Interviewer: A glutamate in an acidic loop of the target takes hydrogen bonds from two loops of the starting nanobody. The target is a bacterial DUF1801 domain-containing protein: MQWEAITLEALYDKILAAEEQMQGELWRFWQLIQIFPEKWQQTPYGKHGGGFWVVAVVGKNIIWYNDIEEGFNLSSYEQYGSFRDYWCNQDELAEPVQALLTEIKMGGGGFGQAGPPQNMYA

The nanobody, our binder, starts as: EVQLVESGGGVVQPGGSLRLSCAASGFAISSYSMYWYRQAAGIERELIATISRKGNTVYVDSVKGRFTISRDNSENTMYLQMNSLRAEDTGLYYCARDNGGRPHELYWGQGTLVTVSS

A model of the two together, with the target as the first chain:
């Protein structure tokens, strides 16, 4: 048994280091979206460590730490306290924070589309 | 093309050992998280061991201390060393590669059969 789940103290060390790299709007956005870290359930990968630490919640989006892969990730969830989508990114915290901020500012993939939505399947 | 080929399965007595191999092609094994799963008759596949890109190894409780996942990047091969085998370890063993951002859609090998019996 060589691996152990990250402690909250070690997680905060990573959060604090990332905060030093955030400035301006990014830092302000992070301050608005962060939560006191909570372990959420994820199956099967989160089972061994009692879940994964979630550090931010915005709507149906979460930023969480993958302590097996040693990186922060962005996922959606359906029910508070659990999520399905497991990602293996090894990013520092500022990266998913910036990605989420960018997504919100761009309106989810594009600026005001003209005309009605169309079926994208051929 | 991504391919995973398992080998090393066989029949072994309780308490015995086997080493499974997963030969990978079409990608560098060090660049992805890799997994071992097993499937006993009538049961869904279960994750038993993980080796992350950082080299962290994680095991389910039922194999902890008995099984060791490892990889050899020069041979592009992942291994599962199985010691102190028990009858309940009998099953089809699959290696799997992370899909690089598509959860629950792993790349799978064909499986190698392990039978633990007297």
């Amino acid at each position: 048994m060589q691996w152990e789940a990250i402690t909250l103290e070690a997680l905060y060390d990573k959060i604090l280091a990332a905060e030093e790299q955030m400035q301006g709007e990014l830092w302000r956005f992070w301050q608005l979206i962060q939560i006191f870290p909570e372990k959420w359930q994820q199956t099967p990968y989160g089972k061994h460590g009692g879940g994964f630490w979630v550090v931010a919640v915005v709507g149906k989006n979460i930023i969480w730490y993958n302590d097996i892969e040693e990186g922060f990730n962005l996922s959606s969830y359906e029910q508070y306290g659990s999520f399905r989508d497991y990602w293996c990114n090894q990013d520092e915290l500022a990266e998913p924070v910036q990605a989420l901020l960018t997504e919100i500012k761009m309106g989810g993939g594009g600026f005001g589309q003209a005309g009605p939505p169309q079926n994208m399947y051929a | 093309e991504v391919q995973l080929v398992e080998s090393g399965g066989g029949v072994v007595q309780p308490g015995g050992s086997l080493r499974l191999s997963c030969a990978a092609s079409g990608f560098a094994i060090s660049s992805y998280s890799m997994y071992w799963y097993r499937q006993a008759a009538g049961i869904e596949r279960e994750l038993i061991a993980t080796i992350s890109r950082k080299g962290n190894t994680v095991y389910v409780d039922s194999v902890k201390g008995r099984f060791t996942i490892s990889r050899d990047n020069s041979e592009n091969t992942m291994y599962l060393q199985m010691n102190s085998l028990r009858a309940e370890d009998t099953g089809l063993y699959y290696c799997a590669r992370d899909n690089g951002g598509r959860p629950h859609e792993l790349y799978w090998g064909q499986g190698t059969l392990v039978t633990v019996s007297s």

How should we read the comparisons?

Designer: The structures and binding effects are all model predictions, and experiments might show something different.

Interviewer: The first step is Ser52Lys, in the binder's CDR2 loop. The serine rests against target Ile68 and hydrogen-bonds to its backbone. What happens?

Designer: Predicted binding is greatly reduced, and the variant cannot be placed reliably. Lysine is probably too long for this spot.

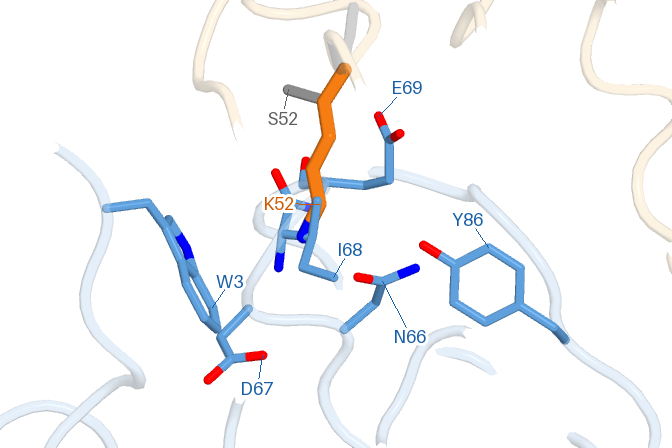
Ser52Lys overlaid on the earlier pose near target Ile68 and Glu69, with the old side chain gray, the new one orange and target residues blue. The close-ups each come from a single predicted structure, whose polar contacts are dashed; the discussion ignores those that don't recur across predictions.

Interviewer: What about Ser33Asn in CDR1 with Leu106Phe in CDR3? The serine hydrogen-bonds to that target glutamate, Glu69, while the leucine grazes target Tyr45.

Designer: The pair brings a large predicted loss, with no dependable pose. Both side chains grow, but this step cannot apportion blame.

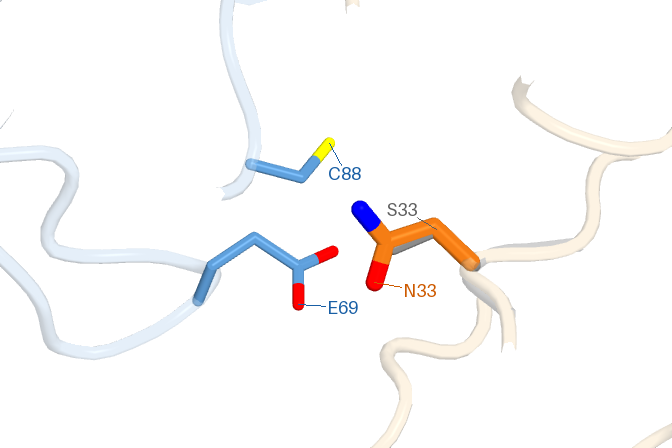
Ser33Asn overlaid on the earlier pose, with target Glu69 and Cys88.

Interviewer: In CDR2, Asn56 lies against target Trp3 and hydrogen-bonds to Glu70 and the Ile68 backbone. How does Asn56Tyr fare?

Designer: It is expected to reduce affinity. Its contacts are uncertain, but a tyrosine ring is unlikely to reproduce the short amide's bonds.

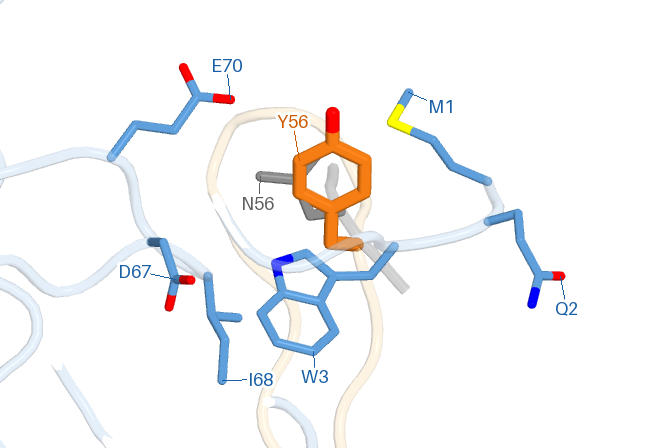
Asn56Tyr with target Trp3, Ile68 and Glu70.

Interviewer: Nearby, binder Lys54 leans on target Glu70 and Gln90. And Lys54His?

Designer: That is predicted to be very harmful, and no clear pose emerges. Histidine is shorter and mostly neutral, so it may suit the acidic loop less well.

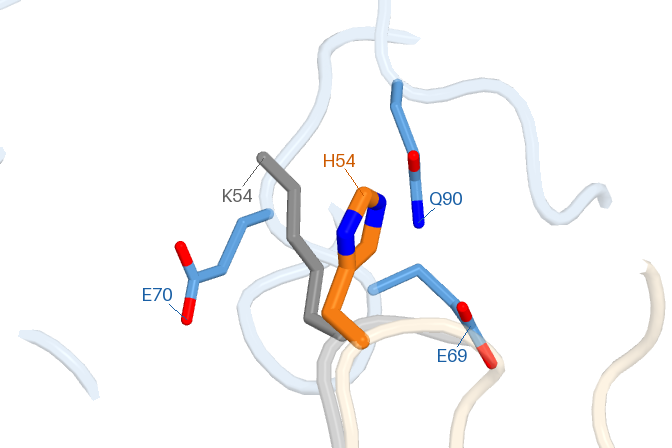
Lys54His overlaid on the earlier pose, with target Glu69, Glu70 and Gln90.

Interviewer: Ser52Thr keeps a hydroxyl where the serine bonds to the target's Ile68 backbone. What follows?

Designer: A predicted loss, though smaller than with lysine. The placement is unreliable, but even one added methyl may crowd the target loop.

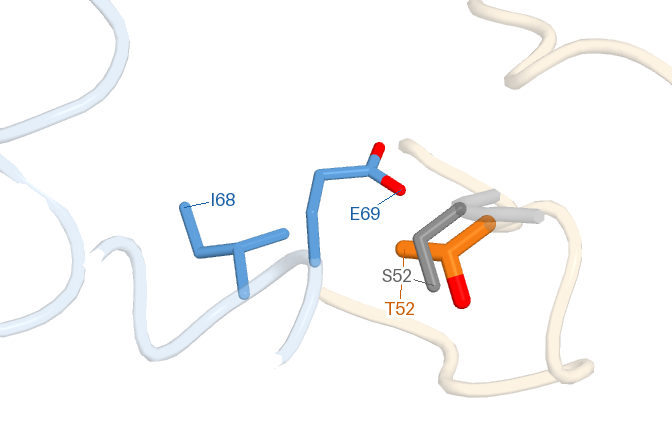
Ser52Thr with target Ile68 and Glu69.

Interviewer: What does Asp98Thr do in CDR3, where the aspartate only brushes target Cys88?

Designer: It is expected to reduce affinity sharply, leaving the pose unresolved. So light a contact does not explain that.

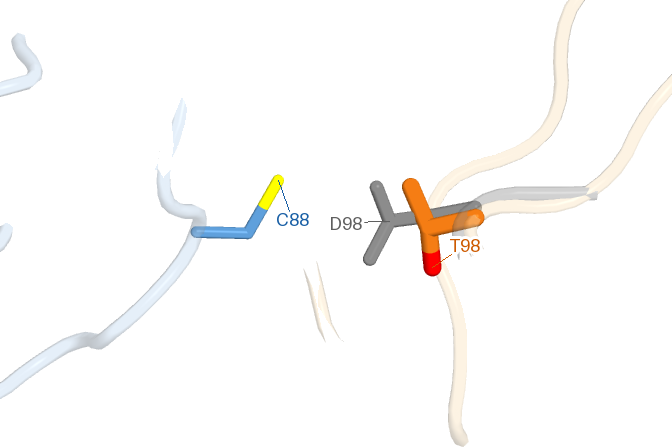
Asp98Thr overlaid on the earlier pose, with target Cys88.

Interviewer: Suppose Ser33Trp comes with Gly101Tyr. The serine bonds to target Glu69, and the CDR3 glycine skims target Trp87.

Designer: Predicted binding falls steeply, without a trustworthy pose. Either ring could be too bulky, and replacing glycine could also restrict the loop's shape.

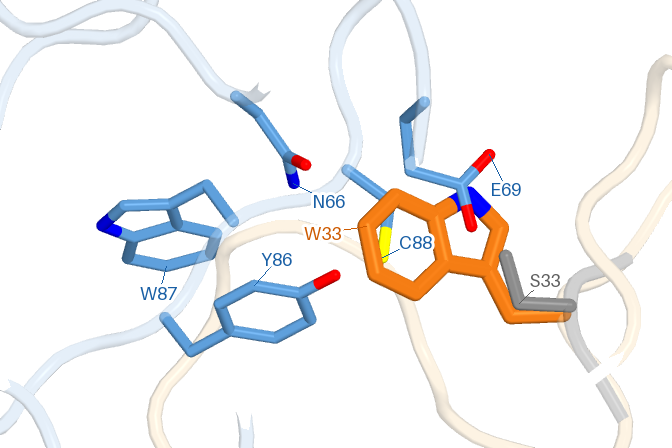
Ser33Trp overlaid on the earlier pose, with target Glu69, Tyr86 and Trp87.

Interviewer: And Tyr35Arg with Leu106Lys? The CDR1 tyrosine sits against target Tyr45, which the leucine just reaches.

Designer: Together they are predicted to be very harmful, and their contacts cannot be assigned. Positive charges may be poor replacements at this aromatic patch, though neither substitution is isolated.

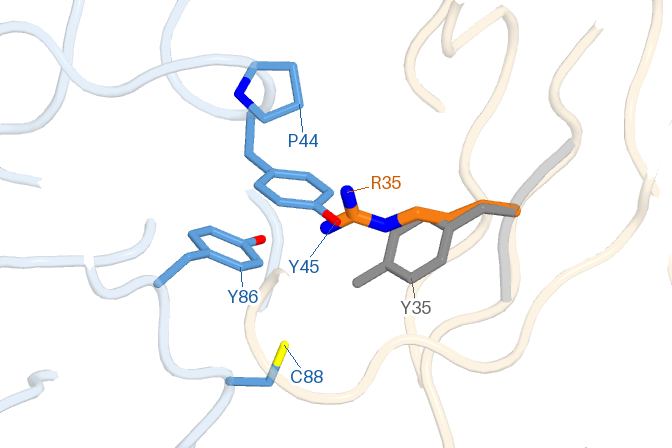
Tyr35Arg overlaid on the earlier pose, with target Pro44, Tyr45 and Tyr86.

Interviewer: What if Ser33Asn comes alone, changing just that partner of target Glu69?

Designer: The predicted loss is large, again with no settled pose, so it does not require Leu106Phe. Serine's short hydroxyl probably meets the carboxylate at a spacing asparagine cannot match.

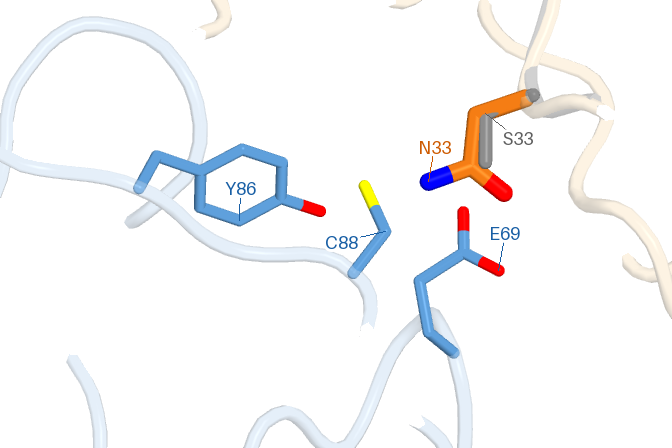
Ser33Asn overlaid on the earlier pose, with target Glu69, Tyr86 and Cys88.

Interviewer: Ser52Ala removes the hydroxyl that bonds to the target's Ile68 backbone. How does it compare?

Designer: It is expected to enhance affinity, and this becomes the best design so far. Alanine nestles against target Ile68 and Glu69. Given the lysine and threonine results, a compact fit seems to matter more than the hydrogen bond.

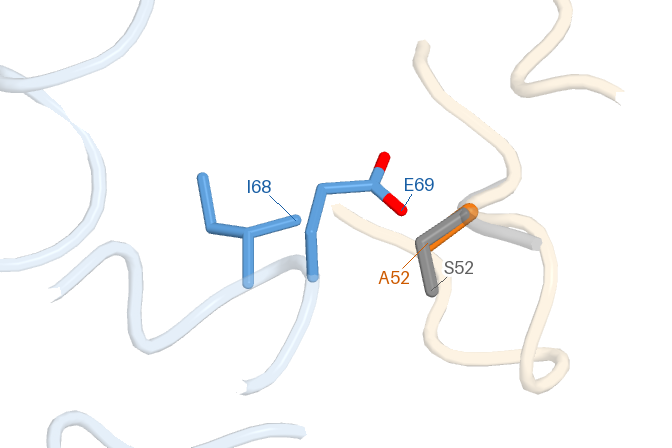
Ser52Ala with target Ile68 and Glu69.

Interviewer: With Ala52 in the binder, Asn56Tyr again replaces the amide that meets target Trp3, Ile68 and Glu70. What now?

Designer: Predicted binding is far below that of the best design so far. The pose is doubtful, and losing the amide's hydrogen bonds remains a plausible cause.

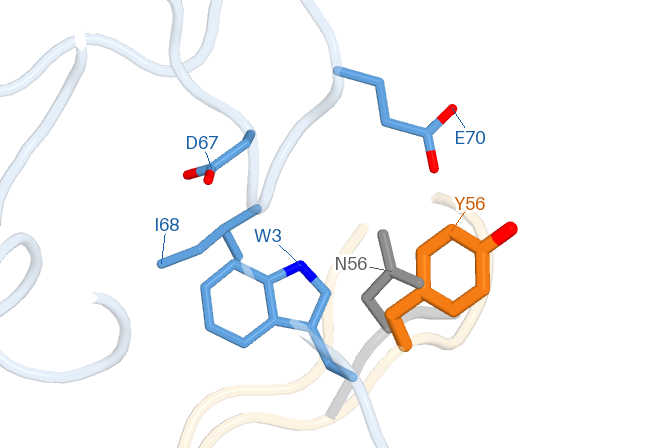
Asn56Tyr overlaid on the earlier pose, with target Trp3, Ile68 and Glu70.

Interviewer: How about Ala52Tyr, where the alanine sits against target Ile68 and Glu69?

Designer: A large predicted loss, with no credible placement. Every larger replacement for serine here fares worse, which suggests a tight space.

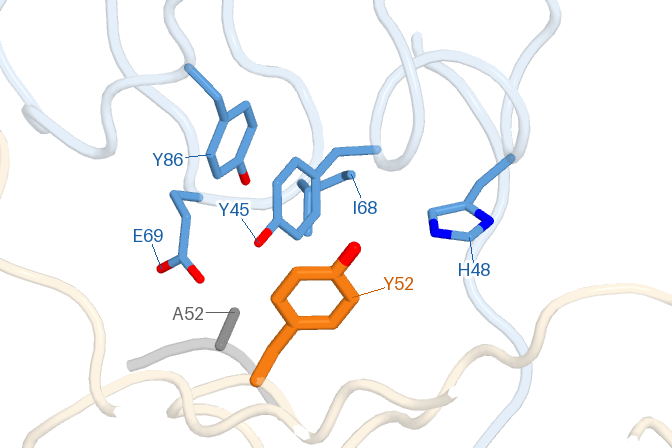
Ala52Tyr with target Tyr45, His48, Ile68 and Glu69.

Interviewer: This step pairs Thr57Val in CDR2 with His104Asn in CDR3. The threonine grazes target Trp3, and the histidine lies against target Tyr45 and Tyr86.

Designer: Predicted binding is improved, and both are carried forward. Val57 lightly touches target Met1 and Trp3, while Asn104 hydrogen-bonds to target Asp85. Binder Arg102 loses its packing against target Trp87. The new bond may outweigh the lost packing, but either substitution could account for the gain.

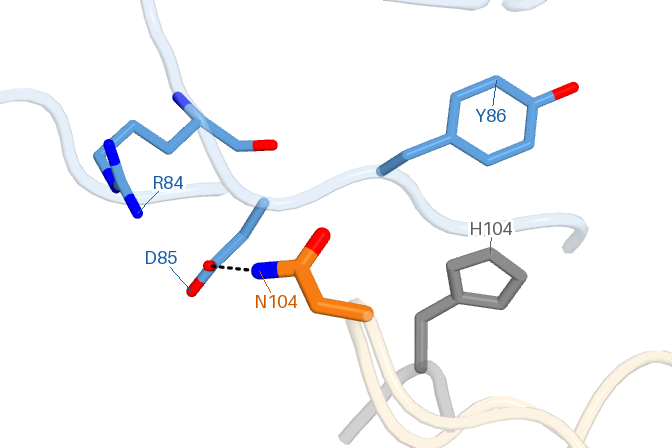
His104Asn, with the old binder overlaid on the new pose, near target Arg84, Asp85 and Tyr86.

Interviewer: Ala28 in CDR1 has no lasting contact with the target. What does Ala28Thr do?

Designer: It is predicted to be harmless but no help, and is not kept. Threonine makes no stable contact either, which probably explains the indifference.

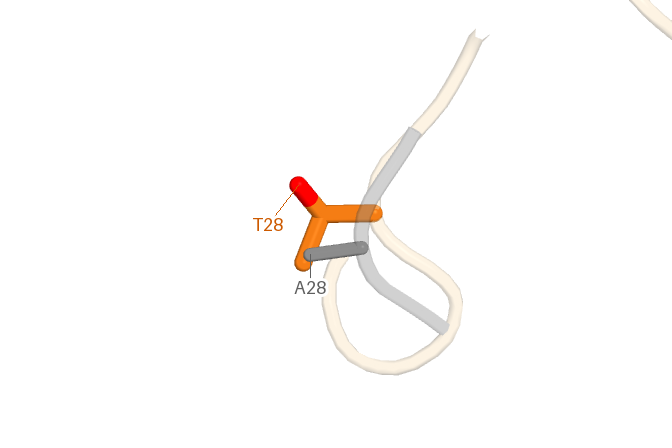
Ala28Thr, with no target residue close enough to draw.

Interviewer: And Gly101Asp, at the glycine that skims target Trp87?

Designer: That gives a predicted gain and joins the best design so far. Aspartate also only skims Trp87, so the contacts offer no explanation.

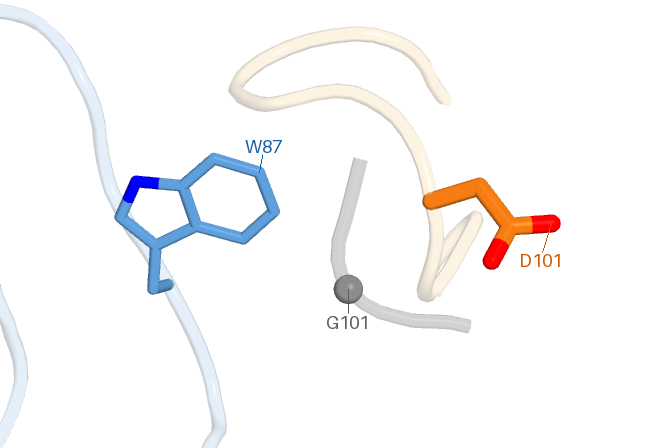
Gly101Asp with target Trp87.

Interviewer: Consider Ser33Asp with Arg53Ser. The serine and the CDR2 arginine's backbone both bond to target Glu69. The arginine also hydrogen-bonds to the target's Cys88 backbone and to Gln90, which it lies against.

Designer: The combination is expected to reduce affinity greatly, and its pose is uncertain. Aspartate may repel Glu69, and serine lacks arginine's reach, but their effects cannot be separated.

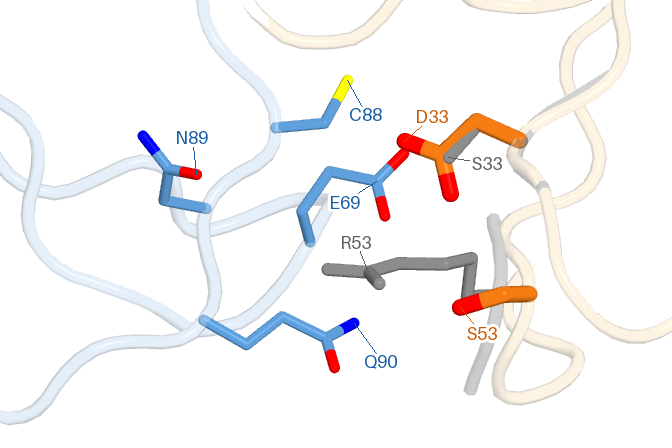
Arg53Ser and Ser33Asp overlaid on the earlier pose, with target Glu69, Cys88 and Gln90.

Interviewer: In CDR2, Thr50 makes glancing contact with target His48 and Ile68. What about Thr50Arg?

Designer: It is predicted to be very harmful. No reliable arrangement emerges, perhaps because a long, charged side chain has no room there.

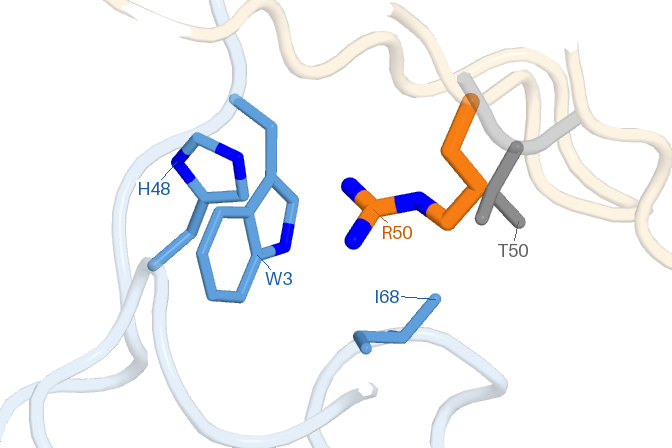
Thr50Arg with target Trp3, His48 and Ile68.

Interviewer: Tyr35Val replaces the ring resting on target Tyr45. How does that go?

Designer: Predicted binding is much reduced. Valine still contacts Tyr45, but the binder's framework Tyr37 loses its hydrogen bond to that residue. The larger ring may hold Tyr45 in position for it.

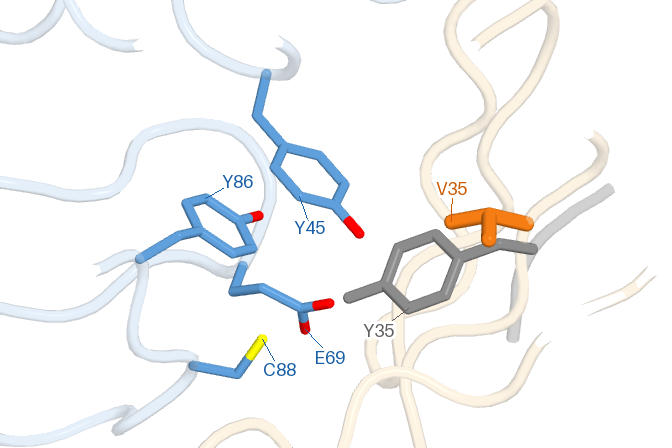
Tyr35Val with target Tyr45, Glu69 and Tyr86.

Interviewer: And Asn56Ser, shortening the side chain that lies on target Trp3 and bonds to Ile68 and Glu70?

Designer: That is a predicted loss. Serine only brushes those three residues. With tyrosine also faring worse, asparagine appears to offer a suitable combination of length and bonding groups.

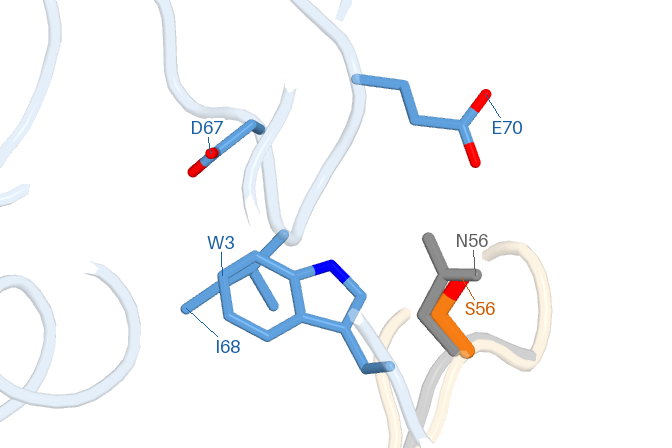
Asn56Ser with target Trp3, Ile68 and Glu70.

Interviewer: Which design ranks highest overall?

Designer: The one carrying Ser52Ala, Thr57Val, Gly101Asp and His104Asn: EVQLVESGGGVVQPGGSLRLSCAASGFAISSYSMYWYRQAAGIERELIATIARKGNVVYVDSVKGRFTISRDNSENTMYLQMNSLRAEDTGLYYCARDNGDRPNELYWGQGTLVTVSS

Its predicted binding is greatly improved over the start, and its interface is modelled with confidence.

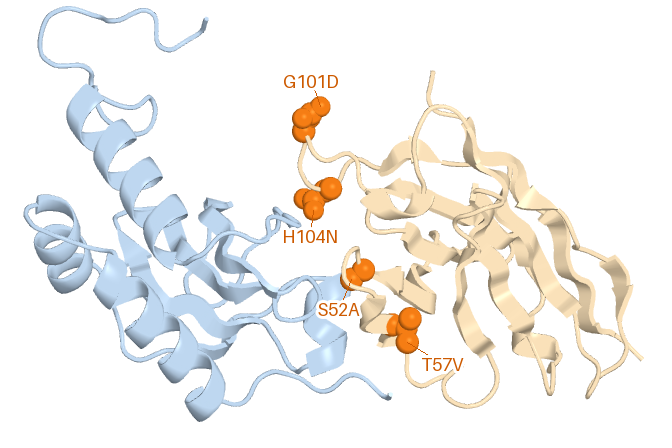
The final complex, with the target pale blue, the binder pale orange and side chains that differ from the start as orange spheres.

Interviewer: So what does this target want from a binder?

Designer: The predictions favor a close fit around target Ile68, Glu69 and Glu70. On the binder, that means a small hydroxyl at 33, alanine at 52 and asparagine at 56. Arg53 reaches target Cys88 and Gln90, and Lys54 forms a salt bridge with target Glu70.

Alongside, binder Tyr35, Tyr37 and Leu47 surround target Tyr45, and binder Val58 covers target Trp3, His48 and Ile68, though of these only position 35 is varied. In CDR3, the favored design has aspartates at 98 and 101, Pro103 against target Asp85 and Trp87, and Asn104 bonding to target Asp85 and the Tyr86 backbone. The support for Asn104 comes only together with Val57.

The predictions argue against extra bulk at binder positions 33 and 52, arginine at 50, histidine at 54 and threonine at 98, and against giving up the ring at 35 or the amide at 56.